Biochemist: The target is a response regulator from Flavobacteriaceae, possibly a single domain of it.

Target sequence: MKMEKLKILLVDDDEDDRQFFADALDSLDMNTELVQLTDGEACLEYMNLYKNDGPNLLFLDLNMPIMNGFQCLERIRQQAEFNDVTIAIYSTSGAEKDIDETFNKGANIYLKKPASFQDLKNSLRQVIKTNWTYQKNDFSKENFLLKV

Starting binder sequence: SPLPRPYAFIIIEDGLPVVFPFGEDVVDNQDETAERIEEVFAERIAGARSDEERAFFERMREQGLRFLAQFAARVEAARQ

Predicted structure:
Amino acid sequence: MKMEKLKILLVDDDEDDRQFFADALDSLDMNTELVQLTDGEACLEYMNLYKNDGPNLLFLDLNMPIMNGFQCLERIRQQAEFNDVTIAIYSTSGAEKDIDETFNKGANIYLKKPASFQDLKNSLRQVIKTNWTYQKNDFSKENFLLKV
Amino acid sequence: SPLPRPYAFIIIEDGLPVVFPFGEDVVDNQDETAERIEEVFAERIAGARSDEERAFFERMREQGLRFLAQFAARVEAARQ
């Protein structure tokens, strides 16, 4: 659907980080819809309520109360109807353990939270571009692509 | 638990995206893919403009080799 809004869900318990993200996304002037939630339990509840009209792209913080991002990621990937949702971890952590664990649990993207507004804008543009490529299955099996 | 699909994994740090576009055929090409990871990141490390950028590419090379081994093992297990 060429004119369809990209539905983005941001799950992060930090109000400043949510606002920083929302401002950066809005500045891209892309056709997007953003829903903001504060924990993994709210995330699962939202996705199950709207499973026929749910998000294309989920940004998921790791450190959250009630249900953290690792638990949320695992729960989402246990439900086959959410297999096509692109999940980007959105965390202050650059720890190898966190990257490895989220990769093993089925995350598609690990985005370390940028400090600058411009870096966040660039990162969101890249994540959105990759989401479209992944969903279109544009990757060639014979290609290994590293992009800077 | 099952591997759901061919998979690209992306790490973005400070606006620098690195893409690991692994497919199901990775188990048939694992040594070649490892050589490609080493080759690409050796080039990026040699061209790095700062200690921070060099360290990032060094971490990404190691991360890529770990992801390759983990993904190939999971694909092999799923084929059984």

Structural biologist: All the structures and binding outcomes here are computed predictions, not measurements.

Biochemist: The first design makes A8F and R66H. The binder's Ala8, in strand 1, rests against the target's Phe139, and its Arg66, in helix 2, forms salt bridges with the target's Glu96 and Asp100. True or false: the pair is predicted to favor binding.

Structural biologist: False; it is predicted to disfavor binding, and no reliable complex emerges. Histidine is shorter than arginine and mostly neutral, so it probably cannot keep those salt bridges, though the bulk of Phe8 could also matter. The starting sequence remains the baseline.

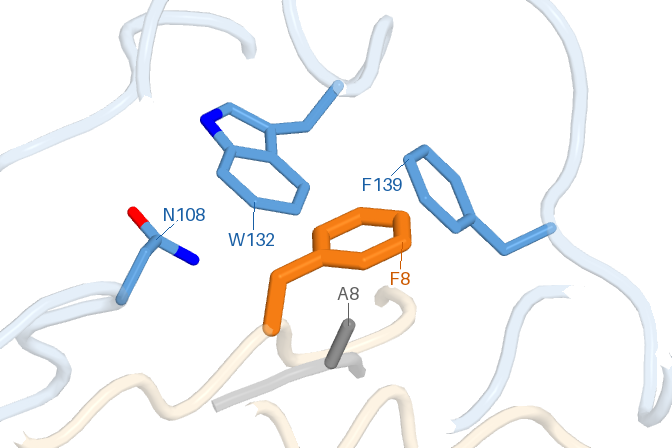
A8F beside target Asn108, Trp132 and Phe139, with the old side chain gray, the new one orange and target residues blue. Dashes in these pictures mark polar contacts in a single prediction; a bond that most other predictions lack is treated as absent in the text.

Biochemist: Is predicted binding lower or higher after P21L? Pro21, in strand 2, lies against the target's Phe144.

Structural biologist: Higher, so this becomes the baseline. Leu21 contacts the target's Phe139 and Glu142 and makes a backbone hydrogen bond with Phe144. Proline lacks an amide hydrogen, so replacing it plausibly lets the strand pair with the target's tail.

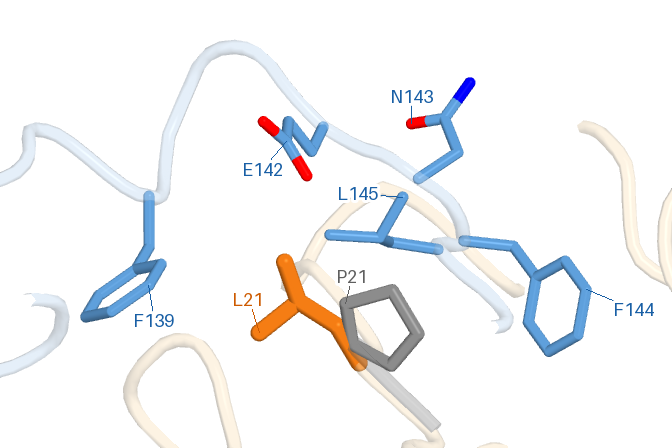
P21L with target Phe139, Glu142, Asn143, Phe144 and Leu145.

Biochemist: Next come Y7N, I11F and F57H. In strand 1, Tyr7 meets the target's Phe103 and hydrogen-bonds to its Ala107 backbone, while Ile11 grazes its Ile99 and Tyr110. Phe57, in helix 2, contacts its Val148. Is a gain in affinity expected?

Structural biologist: No, predicted affinity falls, and the baseline stands. Asn7 keeps Phe103 and bonds to Asn108 instead, Phe11 sits more fully against Ile99 and Tyr110, and His57 only brushes Val148. Losing the tyrosine ring may cost more than Phe11 adds, but the effects cannot be separated.

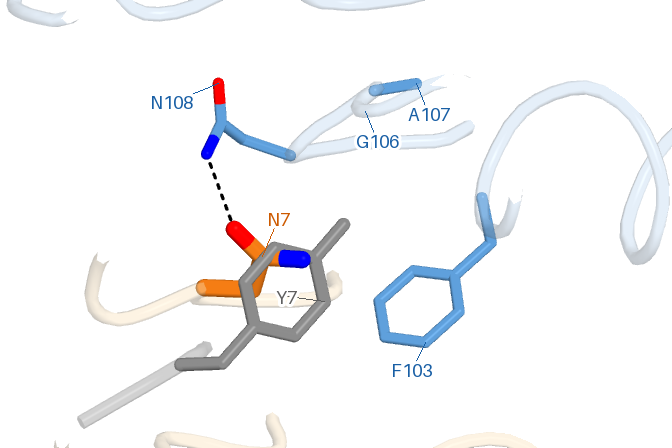
Y7N near target Phe103, Gly106, Ala107 and Asn108.

Biochemist: Take V19I, F22Y, Q63D and R66Y. In strand 2, Val19 pairs backbones with the target's Lys147, and Phe22 skims its Glu142 and Asn143. In helix 2, Gln63 hydrogen-bonds to its Asp100, and Arg66 bridges Glu96 and Asp100. True or false: modelled binding improves.

Structural biologist: False; it is far worse, with no dependable placement of the binder, so none is kept. Removing a positive charge and adding a negative one opposite two target carboxylates is a likely cause.

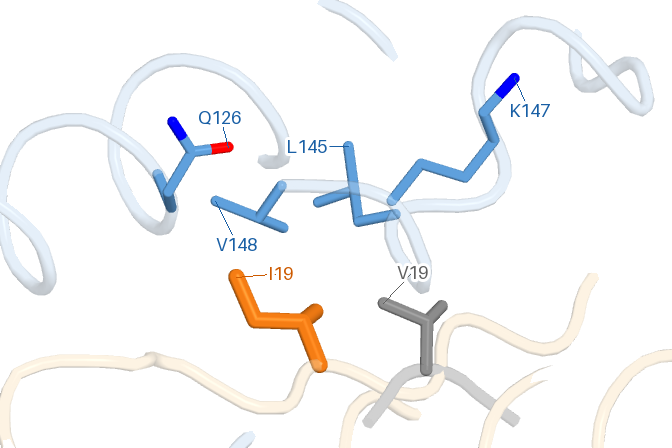
V19I with target Gln126, Leu145, Lys147 and Val148.

Biochemist: Phe57 touches the target's Val148. Is computed binding lower or higher after F57Y alone?

Structural biologist: Neither; essentially the same, and we keep Phe57. Tyr57 has no lasting contact with the target, which suggests the Val148 contact contributes little.

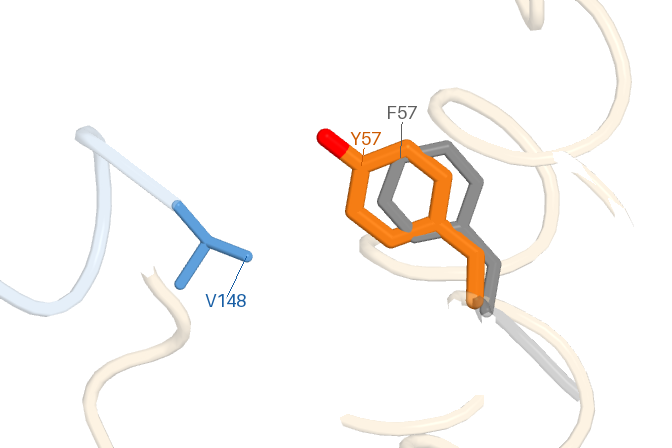
F57Y and target Val148.

Biochemist: Consider Y7F, A8V, F9R and N29T. Tyr7 engages the target's Phe103 and Ala107, Ala8 its Tyr134, and Phe9 its Ile99, Phe103, Ala107, Asn108 and Tyr110. Asn29, in helix 1, has no regular partner. Does predicted affinity rise?

Structural biologist: No, it drops, the complex becomes uncertain, and the baseline stays. I suspect Arg9, which brings a charge to a largely hydrophobic patch, although Phe7 also lacks the hydroxyl of tyrosine.

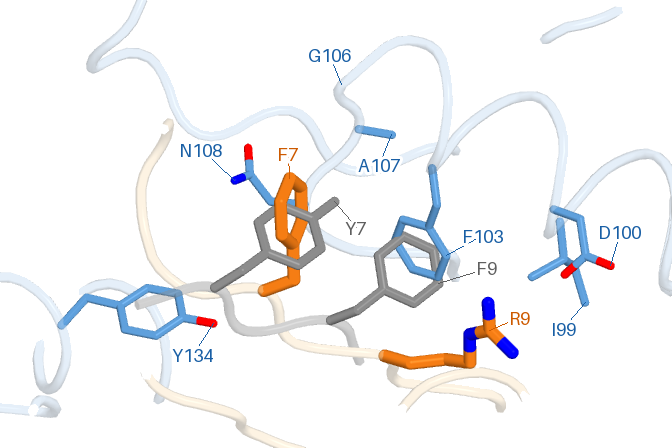
F9R and Y7F with target Ile99, Asp100, Phe103, Gly106, Ala107, Asn108 and Tyr134.

Biochemist: Now P2L, I10L, P17S and L21Q. Pro2, in the N-terminal loop, is free of the target. Ile10 pairs backbones with the target's Asn108 and Tyr110 and contacts Ile109, Thr130 and Tyr134. Pro17, in strand 2, meets its Gln126 and Val148. Leu21 touches its Phe139 and Glu142 and bonds to Phe144. True or false: these are predicted to favor binding.

Structural biologist: True, by a large margin, and all four enter the baseline. The binder settles differently. Leu2 stays free, while Leu10 keeps the strand pairing and contacts Ile109, Gln126 and Trp132. Ser17 hydrogen-bonds to Gln126 and Asn143, and Gln21 rests on Tyr134 and makes backbone bonds with Leu146 and Val148. Better hydrogen bonding along strand 2 may explain it, but no single substitution can be credited.

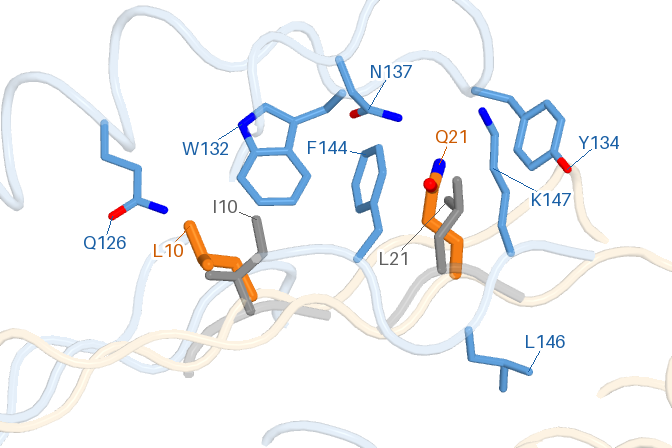
I10L and L21Q among target Gln126, Trp132, Tyr134, Asn137, Phe144, Leu146 and Lys147.

Biochemist: What about S17V, V40Y and Q70R? Ser17 bonds to the target's Gln126 and Asn143, Val40 in helix 1 touches its Leu145, and Gln70 in helix 2 lies against its Phe103 and Asn104. Is predicted binding lower or higher?

Structural biologist: Lower, so we drop them. Tyr40 reaches Phe144 and Leu146, and Arg70 gains a salt bridge with Asp100 but leaves Phe103 and Asn104. Val17 has no hydroxyl and only grazes Gln126 and Lys147. The lost hydrogen bonds may outweigh the gains.

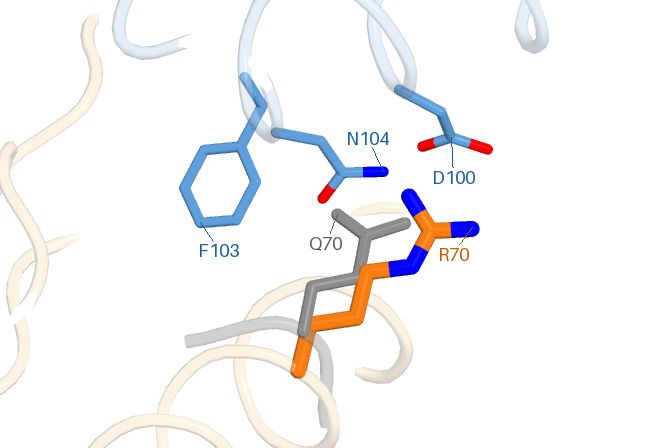
Q70R near target Asp100, Phe103 and Asn104.

Biochemist: Another design combines V19I, Q70I, F71T and R74I. Val19 now contacts the target's Phe139. In helix 2, Gln70 meets its Phe103 and Asn104, Phe71 leans on Phe103, and Arg74 bonds to that residue's backbone. Is this a predicted gain in affinity?

Structural biologist: No, predicted affinity is about unchanged, as is the baseline. The binder repositions, with Ile70 against Asp100, Phe103 and Asn104, while Ile19, Thr71 and Ile74 make only glancing contacts. This end of helix 2 seems tolerant, unless gains and losses cancel.

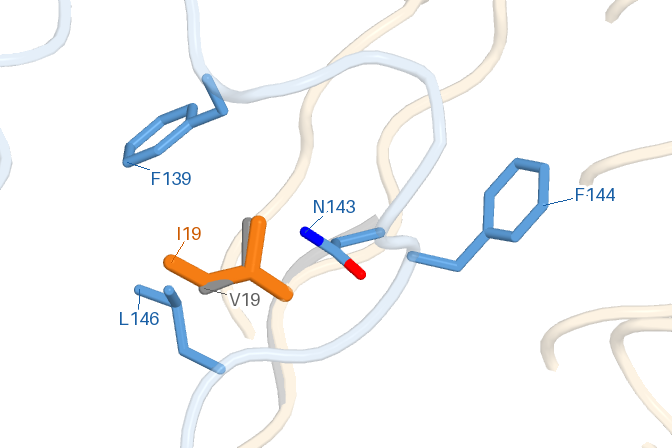
V19I alongside target Phe139, Asn143, Phe144 and Leu146.

Biochemist: Then A8G, L10M, R36K and F67P. Ala8 and Leu10 both touch the target's Trp132, and Leu10 also pairs with its strand. Arg36, in helix 1, skims its Leu146, and Phe67, in helix 2, covers its Ile99 and Phe103. True or false: the set is expected to favor binding.

Structural biologist: False; predicted binding is much weaker, and the set is discarded. Met10 keeps the pairing and Lys36 meets Phe144, but Gly8 makes only faint contact and Pro67 loses Ile99. The binder moves, and Phe9 leaves Ile109 and Tyr110. Proline in a helix and glycine in a strand could both unsettle the binding face.

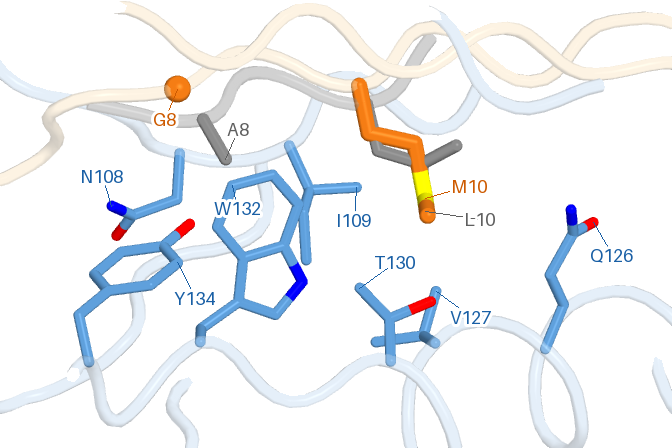
L10M and A8G with target Asn108, Ile109, Gln126, Val127, Thr130, Trp132 and Tyr134.

Biochemist: Asp25, in helix 1, just reaches the target's Val148. Is modelled binding lower or higher after D25E?

Structural biologist: Neither, so Asp25 stays. Glu25 is equally marginal against Val148, and a longer side chain with the same charge apparently changes little at the rim.

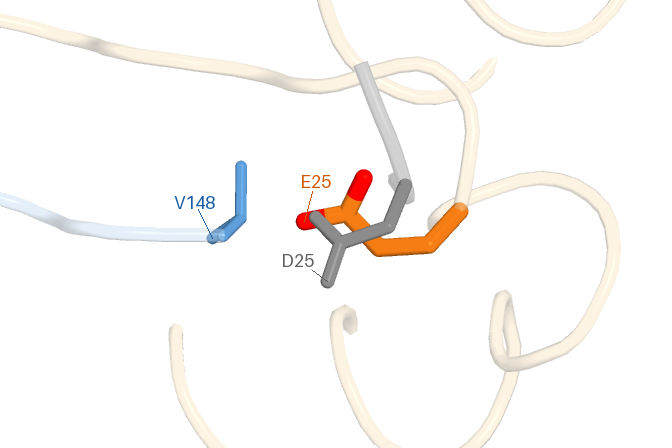
D25E and target Val148.

Biochemist: Phe41, also in helix 1, rests on the target's Leu145. Is F41I predicted to be a gain-of-affinity substitution?

Structural biologist: No, computed affinity is about the same, and Phe41 remains. The binder adjusts so that Ile41 meets Leu146 instead. Either hydrophobic side chain seems adequate against these leucines.

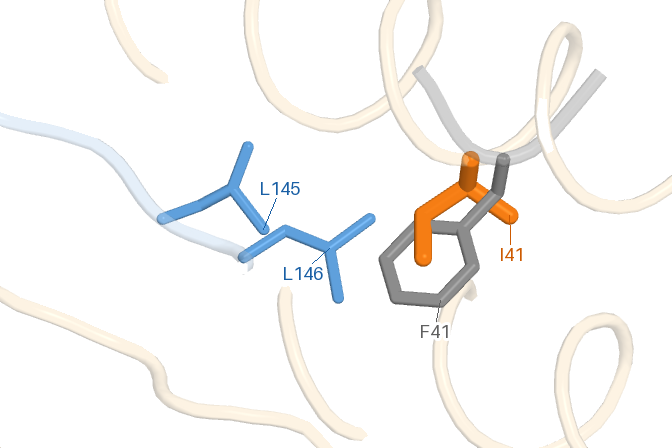
F41I beside target Leu145 and Leu146.

Biochemist: Val19 sits against the target's Phe139. True or false: V19Y would favor binding in the prediction.

Structural biologist: False; predicted binding is essentially unaffected, and the baseline holds. Tyr19 contacts Phe139 and Leu145 and adds backbone bonds with Phe144 and Leu146, while Arg74 loses its bond to Phe103. The contacts don't clearly explain why there is no gain.

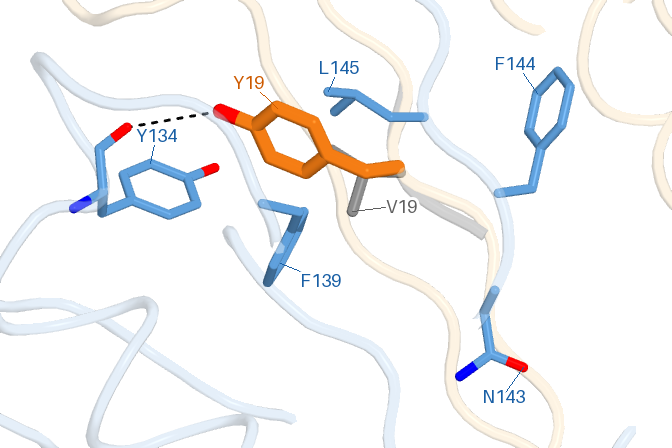
V19Y with target Tyr134, Phe139, Asn143, Phe144 and Leu145.

Biochemist: Gly23, in the loop after strand 2, grazes the target's Val148. Is predicted binding lower or higher after G23F?

Structural biologist: Neither, and we keep glycine. Phe23 only skims Glu142 and Asn143, so the ring apparently finds no pocket to fill.

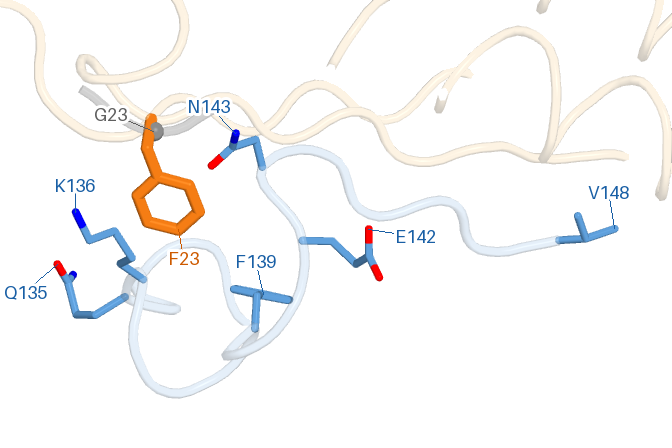
G23F near target Gln135, Lys136, Phe139, Glu142, Asn143 and Val148.

Biochemist: Take R5M with A8T. Arg5, in the N-terminal loop, has no persistent partner, and Ala8 touches the target's Trp132. Is a gain in affinity expected?

Structural biologist: Yes, predicted affinity improves, and both join the baseline. Met5 is also unpartnered, and Thr8 lightly touches Asn108, Tyr134 and Phe139. The gains appear nearby: the binder's Leu2 makes a backbone bond to the target's Asn83, and Leu3 lies against Arg77 and Asn83. Removing a positive charge near Arg77 may let the loop settle, or threonine may steady the strand.

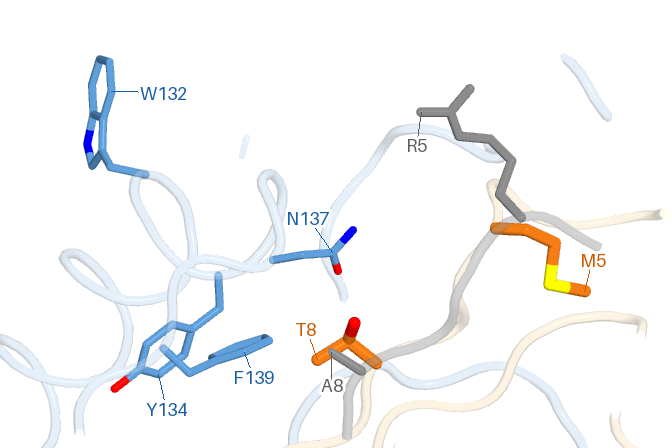
A8T and R5M with target Trp132, Tyr134, Asn137 and Phe139.

Biochemist: Now V19Q, R36E and V40F. In this baseline, Val19 brushes the target's tail from Asn143 to Leu146, Arg36 skims its Leu145, and Val40 makes no consistent contact. True or false: these are predicted to favor binding.

Structural biologist: True, and all three are carried forward. Gln19 lies against Phe144 and pairs backbones with Leu145, Phe40 covers both residues, and Glu36 just reaches Lys147 and Val148. Burying more of the hydrophobic tail is a plausible reason, though the earlier design with Tyr40 shows that a ring there is no guarantee.

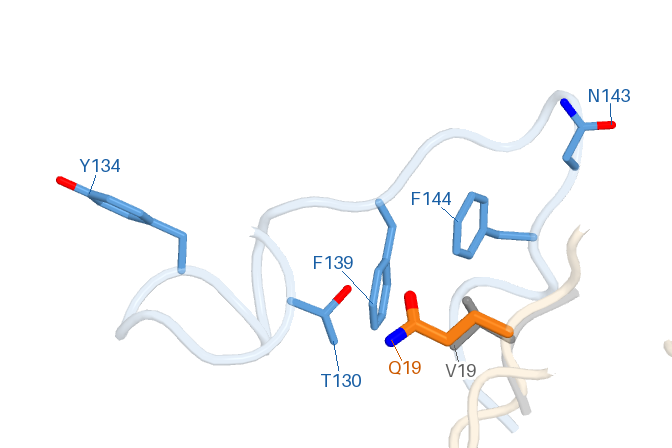
V19Q among target Thr130, Tyr134, Phe139, Asn143 and Phe144.

Biochemist: Consider M5I, F9Y, L10I and F22L. Met5 is free, and Phe9 fills the target patch around Ile99, Phe103 and Tyr110. Leu10 pairs with the target's strand and touches Ile109 and Thr130, while Phe22 meets its Phe103 and Val148. Is computed binding lower or higher?

Structural biologist: Lower, so the baseline stands. Tyr9 gains a hydrogen bond to Thr102 and contact with Ile109 but loses Ile99. Ile10 keeps the pairing without touching Ile109, Leu22 keeps both partners, and Ile5 stays free. The binder's Leu2 and Leu3 let go of Asn83 and Arg77, which may account for part of the loss.

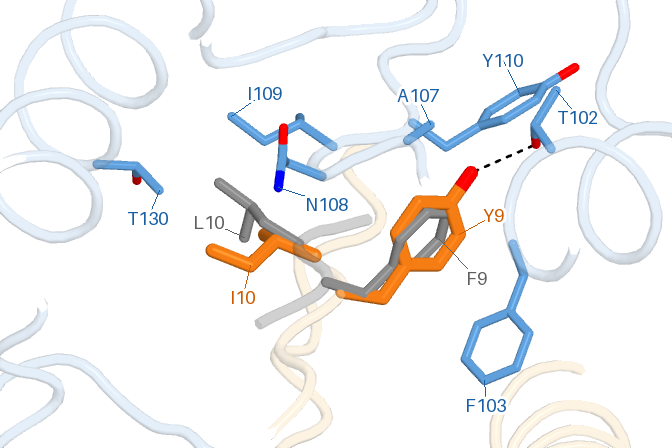
F9Y and L10I with target Thr102, Phe103, Ala107, Asn108, Ile109, Tyr110 and Thr130.

Biochemist: What of L2I and L3M? Leu2's backbone bonds to the target's Asn83, and Leu3 contacts its Arg77, Asn83 and Gly106. Is this a predicted gain in affinity?

Structural biologist: No, predicted affinity declines, and both leucines stay. Neither new residue holds on to the target. Hydrophobicity is preserved, so side-chain shape probably matters for seating this loop.

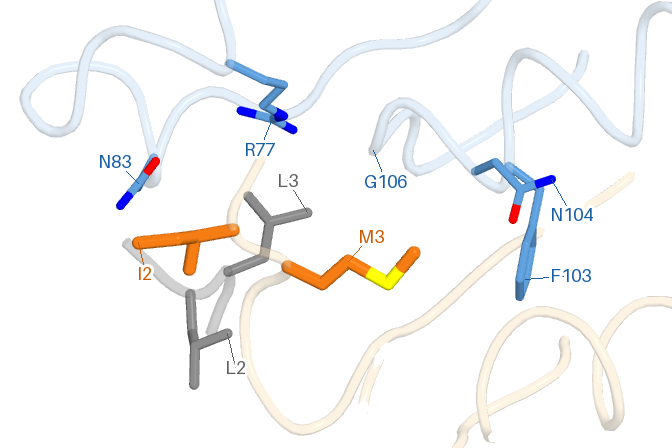
L3M and L2I near target Arg77, Asn83, Phe103, Asn104 and Gly106.

Biochemist: Which design is best overall?

Structural biologist: The baseline carrying P2L, R5M, A8T, I10L, P17S, V19Q, P21Q, R36E and V40F. It is predicted to bind far better than the start, with a confidently modelled interface.

Its sequence is: SLLPMPYTFLIIEDGLSVQFQFGEDVVDNQDETAEEIEEFFAERIAGARSDEERAFFERMREQGLRFLAQFAARVEAARQ

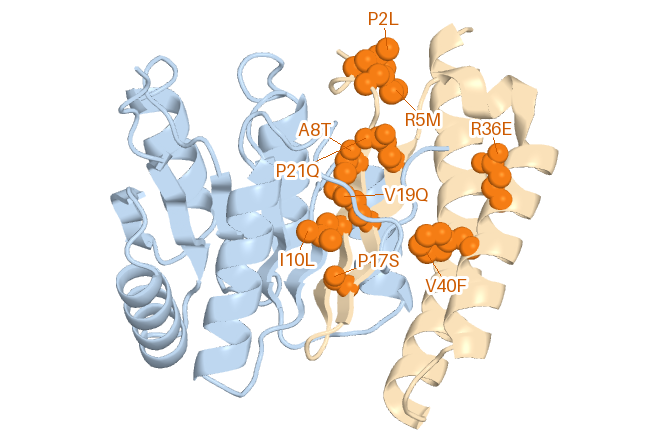
The whole final complex, with the target pale blue, the binder pale orange and side chains that differ from the start as orange spheres.

Biochemist: So what does this target want from a binder?

Structural biologist: The predictions favor a strand whose Leu10 and Ile12 pair backbones with the target's Asn108, Tyr110 and Lys112. Beside it, the binder's aromatic Tyr7, Phe9 and Phe67 cover the hydrophobic patch around the target's Phe103, while Gln63 and the positive Arg66 meet the acidic patch of Glu96 and Asp100.

In strand 2, they favor a small hydrogen-bonding residue at 17 for the target's Gln126, and backbones at 19 and 21 that can pair with its tail, with Phe40 covering the tail's Phe144 and Leu145. Leucines at 2 and 3 suit the surface near the target's Asn83. Binder positions 23, 25, 41 and 57 tolerate the changes tried.

The predictions argue against proline at 21 or 67, charge at 9, an acid at 63 and the loss of Arg66. Apart from position 21, those warnings come from combined substitutions and remain inferences.